User: The target is an HTH luxR-type domain-containing protein from Epilithonimonas.

Target sequence: MIFVLKKIRYTEFKINEVMQDVVLSQDVLSVDSYEEIISLARDNSSEFLFRFKEYYPSFIDKLLEIEPKLKTSELTFCAYLKLNFSTKDIATYTFVTPKAVQNRKNRIRKKLSIDSNIDIYVWFNNIK

Starting nanobody, numbered sequentially along the chain: EVQLVESGGGLVQAGGSLRLSCVASGIDLKNDDNAWYRQPPGNERDWVATINIIATNYADSVKGRFTVSRDNAKNTLYLQMNSLEPEDTATYYCWDDDDRIWGQGTLVTVSS

Predicted complex (target, then binder):
Amino acid sequence: MIFVLKKIRYTEFKINEVMQDVVLSQDVLSVDSYEEIISLARDNSSEFLFRFKEYYPSFIDKLLEIEPKLKTSELTFCAYLKLNFSTKDIATYTFVTPKAVQNRKNRIRKKLSIDSNIDIYVWFNNIK
Amino acid sequence: EVQLVESGGGLVQAGGSLRLSCVASGIDLKNDDNAWYRQPPGNERDWVATINIIATNYADSVKGRFTVSRDNAKNTLYLQMNSLEPEDTATYYCWDDDDRIWGQGTLVTVSS
């Protein structure tokens, strides 16, 4: 009995420590929050960007420091890239061609002054 | 008729305040990307502030002094301008990006 209670208490302590580390990280969401964001993106929901900003406020703030004139549609597209959506995924979810998505990537790269030597997904992943 | 009409410009002494209004008709500003621009005498039109559904943002030259806001019930965009400087002298324009419409402008003159 005492051995079992000590083991349960140690496991609870370890779980709480991991959860605290996750909560302290601005780039890491709970599983439920991540699934919600992904579902909103896949459904092309009008609430996507609003929910995304709640979970990734530092990312949105940093983008607006770099380019204060970013439009809602451009912020939404950057959010897709932050979530690591492929060209095909974005084309499927937004009902456009993959070429149209690639053209949007090129325009965003120019607007954000992303160096041609840097992979666009790496660039967005480096924004916290 | 679809239009944006700015008002509230005028002559003000440095350090003073003005509140600009931009009333929309024929379109709905709610959920749009709206902006204020300004054109100093003899110069190009410069971006001042943007408001959309998730954020407001400002040019560095006006941060902390200007505040953009929107009253959806009145279909009106506002620019509160505090601590005005002579360099803020310009014709101020509102912009609706979703419908790609400019207002006609309102002149602000800041004297030293």
């Amino acid at each position: 009995m005492i051995f079992v209670l000590k083991k349960i208490r140690y496991t609870e302590f370890k779980i709480n420590e991991v959860m605290q580390d996750v909560v302290l990280s601005q780039d890491v969401l709970s599983v439920d929050s991540y699934e919600e964001i992904i579902s909103l993106a896949r459904d092309n929901s009008s609430e996507f960007l609003f929910r995304f900003k709640e979970y990734y406020p530092s990312f949105i703030d940093k983008l607006l420091e770099i380019e204060p004139k970013l439009k809602t549609s451009e912020l939404t597209f950057c959010a897709y890239l932050k979530l690591n959506f492929s060209t095909k995924d974005i084309a499927t979810y937004t009902f456009v061609t993959p070429k149209a998505v690639q053209n949007r990537k090129n325009r965003i790269r120019k607007k954000l002054s992303i160096d041609s030597n840097i992979d666009i997904y790496v660039w967005f992943n480096n924004i916290k | 008729e679809v239009q944006l009409v700015e008002s509230g410009g005028g002559l003000v002494q440095a350090g003073g305040s003005l509140r600009l209004s931009c009333v929309a008709s024929g379109i709905d500003l709610k959920n749009d990307d709206n902006a204020w621009y300004r054109q100093p005498p003899g110069n190009e039109r410069d971006w001042v502030a943007t408001i959309n559904i998730i954020a407001t943002n400002y040019a560095d030259s006006v941060k902390g002094r200007f505040t953009v806001s929107r009253d959806n019930a009145k279909n009106t965009l506002y620019l509160q301008m505090n601590s005005l400087e002579p360099e803020d002298t310009a014709t101020y324009y509102c912009w609706d990006d979703d419908d790609r419409i400019w207002g006609q402008g309102t002149l602000v003159t800041v004297s030293s």

Advisor: All structures and binding effects here come from computation rather than measurement.

User: What happens with D33R and I53V in the nanobody?

Advisor: Predicted affinity decreases. In the starting design, our reference, Asp33 in CDR1 rests against the target's Lys71 and Thr72 and hydrogen-bonds to both the backbone and side chain of Thr72. Ile53 in CDR2 also touches that threonine. The candidate has no reliable pose, but arginine may be unwelcome beside a lysine, and valine offers less packing surface.

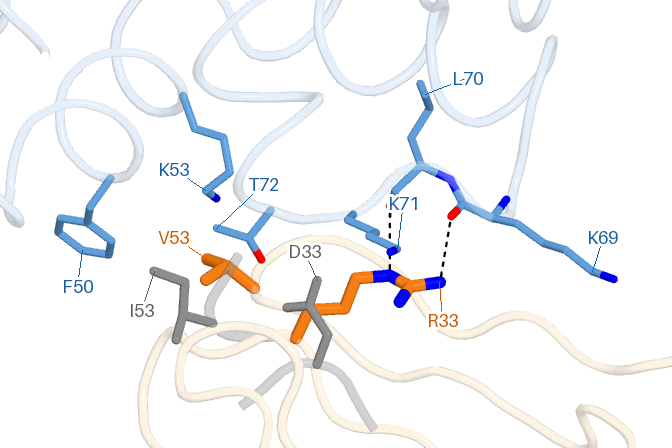
D33R and I53V near the target's Lys71 and Thr72, with old side chains gray, new ones orange and target residues blue. The close-ups each come from a single predicted structure, whose polar contacts are dashed; the discussion ignores those that don't recur across predictions.

User: What about N52G with D97R?

Advisor: Computed binding goes down. The binder's Asn52 only grazes the target's Leu70, Thr72 and Leu75, while Asp97 in CDR3 forms a salt bridge with the target's Lys71. The new contacts are uncertain, though arginine could turn that attraction into repulsion, and glycine could loosen CDR2.

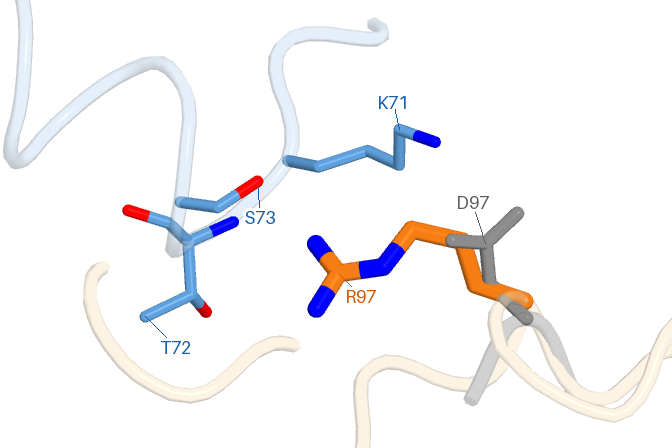
D97R laid onto the reference pose, beside the target's Lys71, Thr72 and Ser73.

User: And D33L with A55D?

Advisor: This pair is predicted to weaken binding, and its placement is unclear. Leucine's side chain cannot make Asp33's hydrogen bonds to the target's Thr72. Ala55 in CDR2 only brushes the target's Lys53 and Leu64, so the contacts say little about an aspartate there.

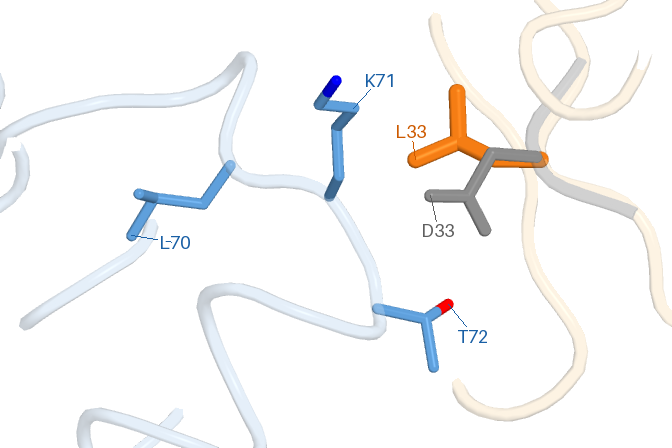
D33L overlaid on the reference pose, with the target's Leu70, Lys71 and Thr72.

User: How do I53V and I54M fare?

Advisor: The calculation disfavors them. The binder's Ile54 sits against the target's Leu49, Phe50, Lys53 and Leu75, a largely nonpolar patch, and its backbone hydrogen-bonds to that lysine. No dependable pose emerges. Flexible methionine may fit less snugly than branched isoleucine, or valine may give up packing on the target's Thr72.

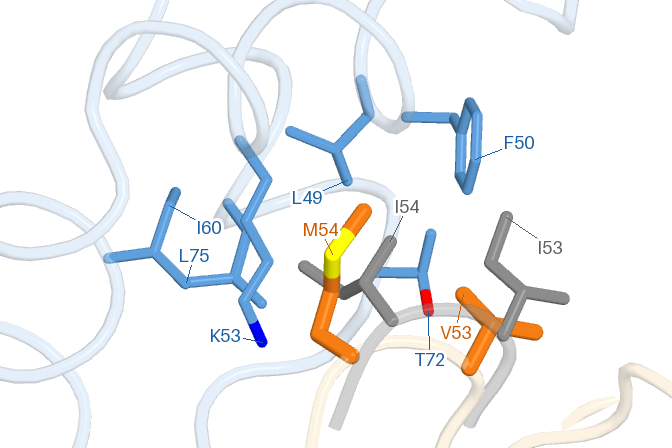
I54M and I53V among the target's Leu49, Phe50, Lys53, Thr72 and Leu75.

User: What do I53L and R100K do?

Advisor: Predicted affinity increases, making this candidate the reference. Leu53 keeps the contact with the target's Thr72 and adds a hydrogen bond to it through its own backbone. Nearby, the binder's Asn52 gains a hydrogen bond to the backbone of the target's Leu70, and Ile54 reaches the target's Ile60. In CDR3, Lys100 remains a positive charge near the target's Lys71, as arginine was. CDR2 may be settling in more closely, but neither mutation can be credited alone.

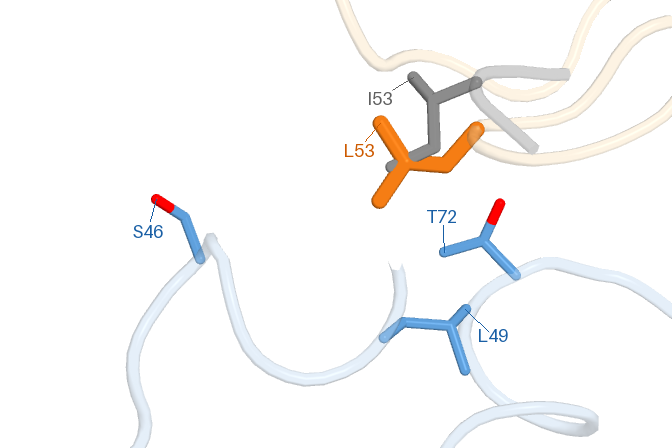
I53L beside the target's Ser46, Leu49 and Thr72.

User: What about I54H and D97E?

Advisor: Computed binding drops sharply, with no trustworthy pose. Histidine puts a polar ring where Ile54 meets the target's Leu49, Phe50, Ile60 and Leu75, which is plausibly costly. Glutamate keeps Asp97's charge but lengthens the side chain facing the target's Lys71.

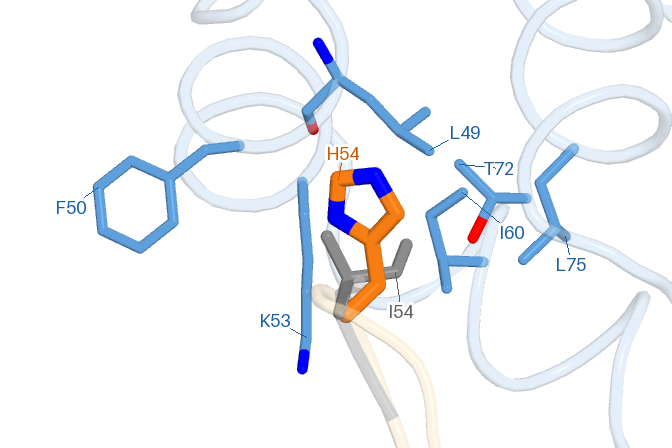
I54H superimposed on the reference pose, among the target's Leu49, Phe50, Ile60 and Leu75.

User: And N57S on its own?

Advisor: It is predicted to strengthen binding and is carried forward. In the reference, Asn57 of CDR2 simply leans on the target's Pro68. Serine retains that contact and adds a hydrogen bond to the proline's backbone. The shorter side chain seems to place its hydroxyl at a suitable distance from this target loop.

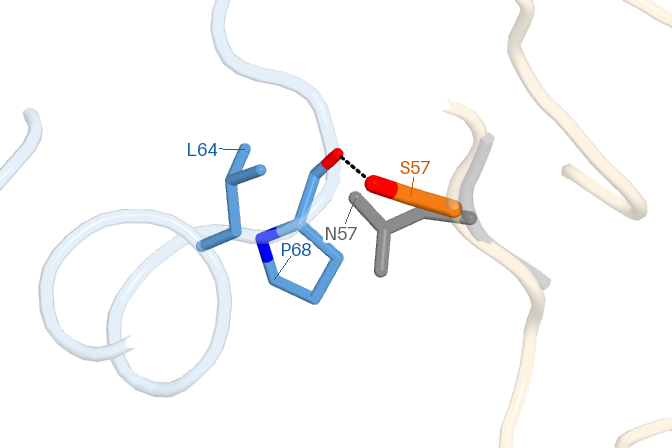
N57S next to the target's Leu64 and Pro68.

User: What comes of D33K with D97S?

Advisor: This candidate is far less likely to bind, by the model, which cannot place it with confidence. Both aspartates face the target's Lys71. Removing two negative charges and adding a positive one probably spoils that match, besides endangering the hydrogen bonds to the target's Thr72.

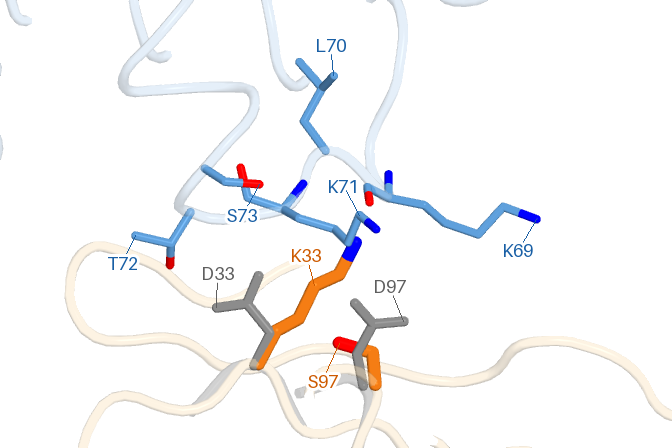
D33K and D97S laid onto the reference pose, near the target's Lys71, Thr72 and Ser73.

User: How about L53Y and S57I?

Advisor: Predicted affinity falls steeply, and the pose is uncertain. In the current reference, the binder's Leu53 nestles against the target's Leu49, Phe50 and Thr72, where tyrosine may be too bulky. Isoleucine at 57 lacks the hydroxyl that lets serine bond to the backbone of the target's Pro68.

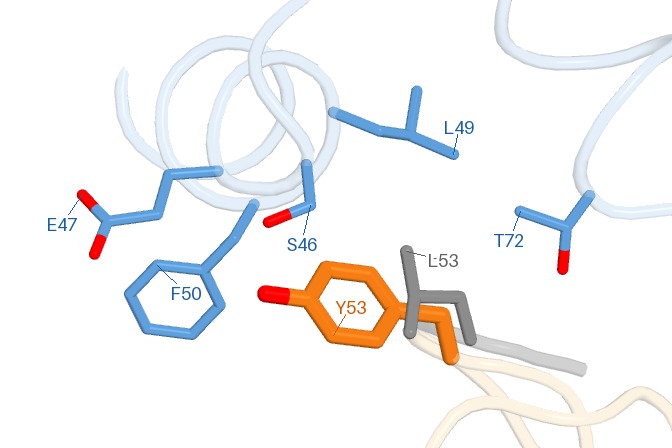
L53Y with the target's Leu49, Phe50 and Thr72.

User: What if the mutations are D33S and L53N?

Advisor: They are strongly disfavored by the calculation, which finds no convincing arrangement. Serine can hydrogen-bond, but it lacks Asp33's charge and may fall short of the target's Thr72. Asparagine resembles leucine in shape, yet its polar amide probably suits the target's Leu49 and Phe50 poorly.

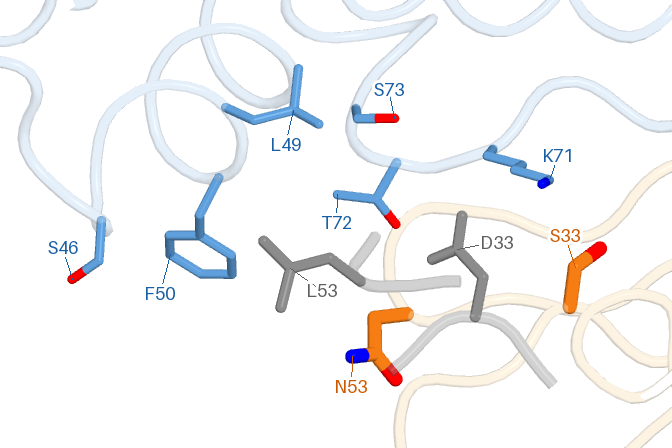
L53N and D33S near the target's Leu49, Phe50, Lys71 and Thr72.

User: And D33S paired with S57F?

Advisor: Computed binding goes down a long way, leaving the new contacts unknown. The aspartate that grips the target's Thr72 is again gone, and a large ring replaces the small hydroxyl side chain at the target's Pro68. Either could account for the loss.

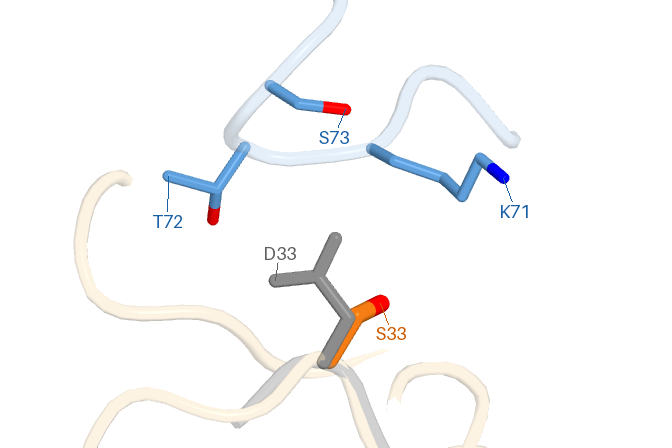
D33S overlaid on the reference pose, by the target's Lys71, Thr72 and Ser73.

User: What is the effect of N52S and K100Y?

Advisor: The pair is predicted to weaken binding greatly, and yields no reliable pose. Serine may miss Asn52's hydrogen bond to the backbone of the target's Leu70. Tyrosine removes a positive charge near the target's Lys71, which might be expected to help, so the old contacts do not readily explain so large a drop.

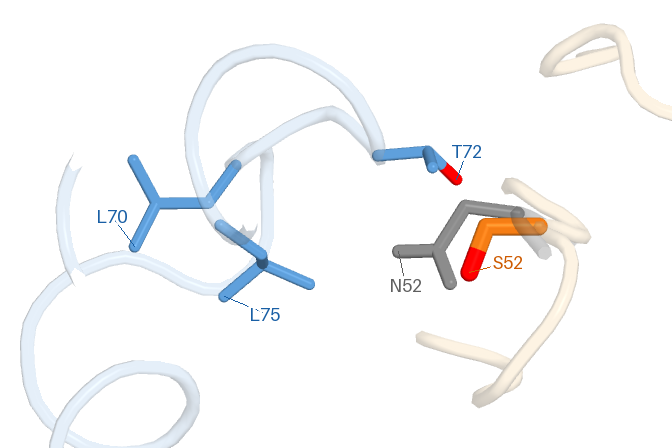
N52S facing the target's Leu70, Thr72 and Leu75.

User: What about L53M with D97Y?

Advisor: Predicted affinity decreases. Met53 keeps the backbone hydrogen bond to the target's Thr72 and still touches Thr72 and Phe50, but loses the target's Leu49. Tyr97 lies against the target's Lys71 without forming a salt bridge. The binder's Lys100 is no longer close to that lysine, but any relief from repulsion apparently fails to offset the losses.

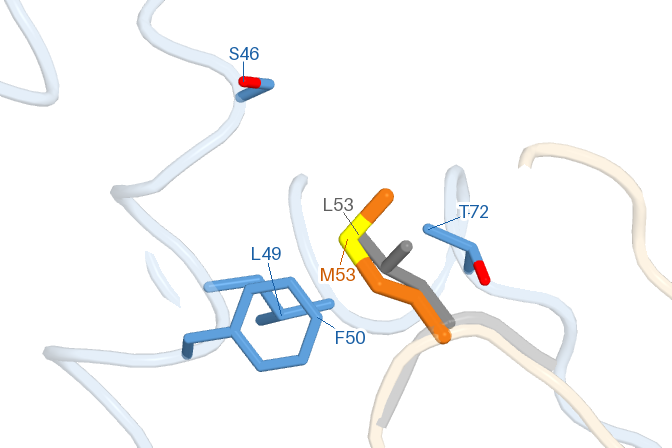
L53M alongside the target's Leu49, Phe50 and Thr72.

User: How do D33N and L53F turn out?

Advisor: By the model, binding becomes much less likely, and no clear pose is found. Asparagine is close to Asp33 in size but neutral, and changes the hydrogen bonding on offer to the target's Thr72. Phenylalanine stays nonpolar but may crowd the target's Leu49 and Phe50 where leucine fits.

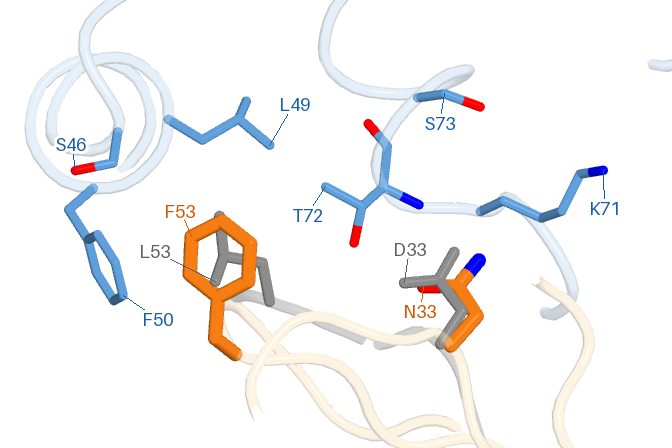
L53F and D33N superimposed on the reference pose, with the target's Leu49, Phe50, Lys71 and Thr72.

User: And N52T with S57T?

Advisor: Computed binding goes up, and this candidate becomes the reference. Thr57 preserves the contact and hydrogen bond with the target's Pro68 and also touches the target's Leu64, plausibly through its added methyl group. Thr52 trades the hydrogen bond to the target's Leu70 for packing against Lys71. The binder's Asp97 stops packing on that lysine but keeps the salt bridge. The gain belongs to the pair, since neither mutation is tested alone.

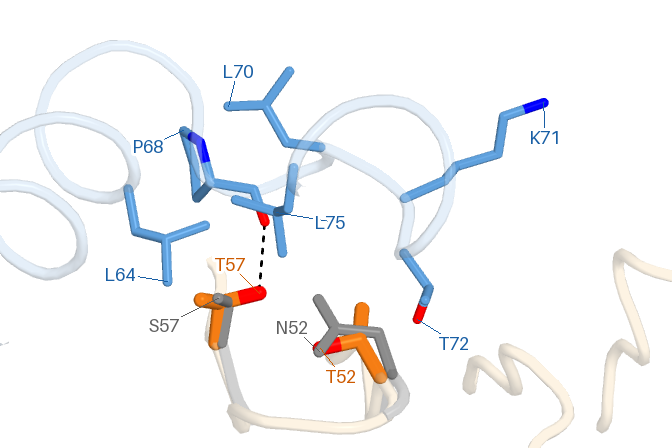
N52T and S57T with the target's Leu64, Pro68, Leu70 and Lys71.

User: What does T57K do?

Advisor: Predicted affinity decreases sharply from this one mutation, and the model loses confidence in the pose. Threonine supplies both a hydroxyl and a compact nonpolar surface at the target's Pro68 and Leu64. A long, charged lysine probably cannot reproduce that close fit.

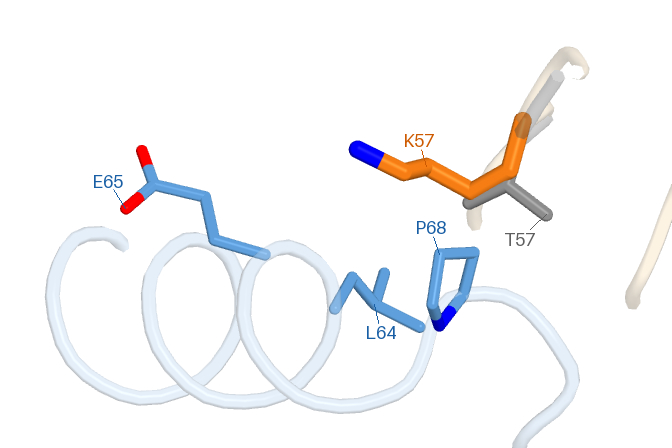
T57K near the target's Leu64, Glu65 and Pro68.

User: What about D33E and T57N?

Advisor: The calculation heavily disfavors this candidate and leaves its placement unresolved. Glutamate keeps the charge, but its extra length may misalign the hydrogen bonds to the target's Thr72. Position 57 reverts to asparagine, which earlier lacked the hydrogen bond to the target's Pro68 that serine and threonine make.

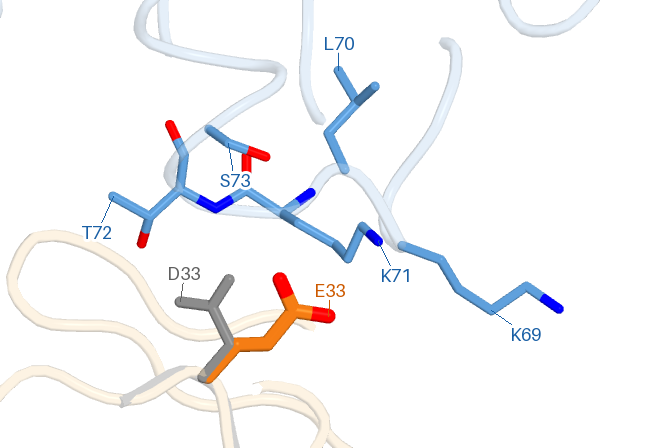
D33E laid onto the reference pose, beside the target's Lys71 and Thr72.

User: How does I54F fare with D97E?

Advisor: Together they are predicted to weaken binding substantially. Phe54 touches the target's Leu49, Phe50 and Thr72, but loses its Ile60, Leu75 and Lys53, including the hydrogen bond to that lysine. The binder's Leu53 loses the target's Leu49 and its hydrogen bond to Thr72, while Thr52 comes off the target's Lys71. Glu97 keeps the salt bridge and adds packing against Lys71. This suggests that the ring displaces CDR2, though a contribution from glutamate cannot be excluded.

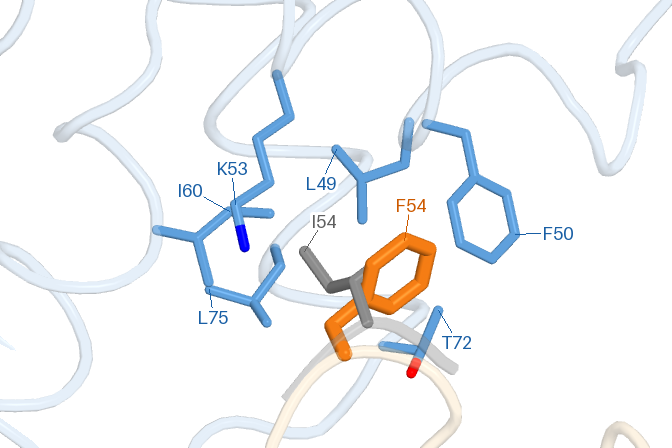
I54F among the target's Leu49, Phe50, Lys53, Ile60, Thr72 and Leu75.

User: Which design is best overall, and what does this target want?

Advisor: The best carries N52T, I53L, N57T and R100K relative to the start. Its predicted binding is far stronger, and its modelled interface is confident.

Final sequence: EVQLVESGGGLVQAGGSLRLSCVASGIDLKNDDNAWYRQPPGNERDWVATITLIATTYADSVKGRFTVSRDNAKNTLYLQMNSLEPEDTATYYCWDDDDKIWGQGTLVTVSS

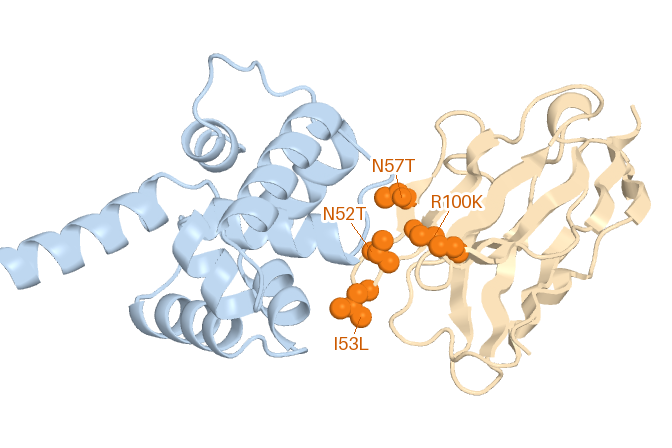
The whole final complex, with the target pale blue, the binder pale orange and side chains that differ from the start as orange spheres.

The predictions favor a closely fitted CDR2 with medium-sized aliphatic side chains: Leu53 against the target's Leu49, Phe50 and Thr72, and Ile54 in the patch that extends to the target's Ile60 and Leu75. At 57 they favor a small hydroxyl side chain, serine or threonine, bonding to the backbone of the target's Pro68. The framework's Trp47, never varied, rests on the target's Pro68 and Lys69.

Around the target's Lys71 and Thr72, they favor keeping Asp33 for its hydrogen bonds and Asp97 for its salt bridge, with Thr52 adding packing. Lys100 is retained, though its like charge gives it no evident benefit.

The calculations argue against aromatic or polar replacements at 53 and 54, large side chains at 57, and replacing either aspartate, even with glutamate. Most of these mutations come in pairs, so the evidence for individual positions is firmest at 57.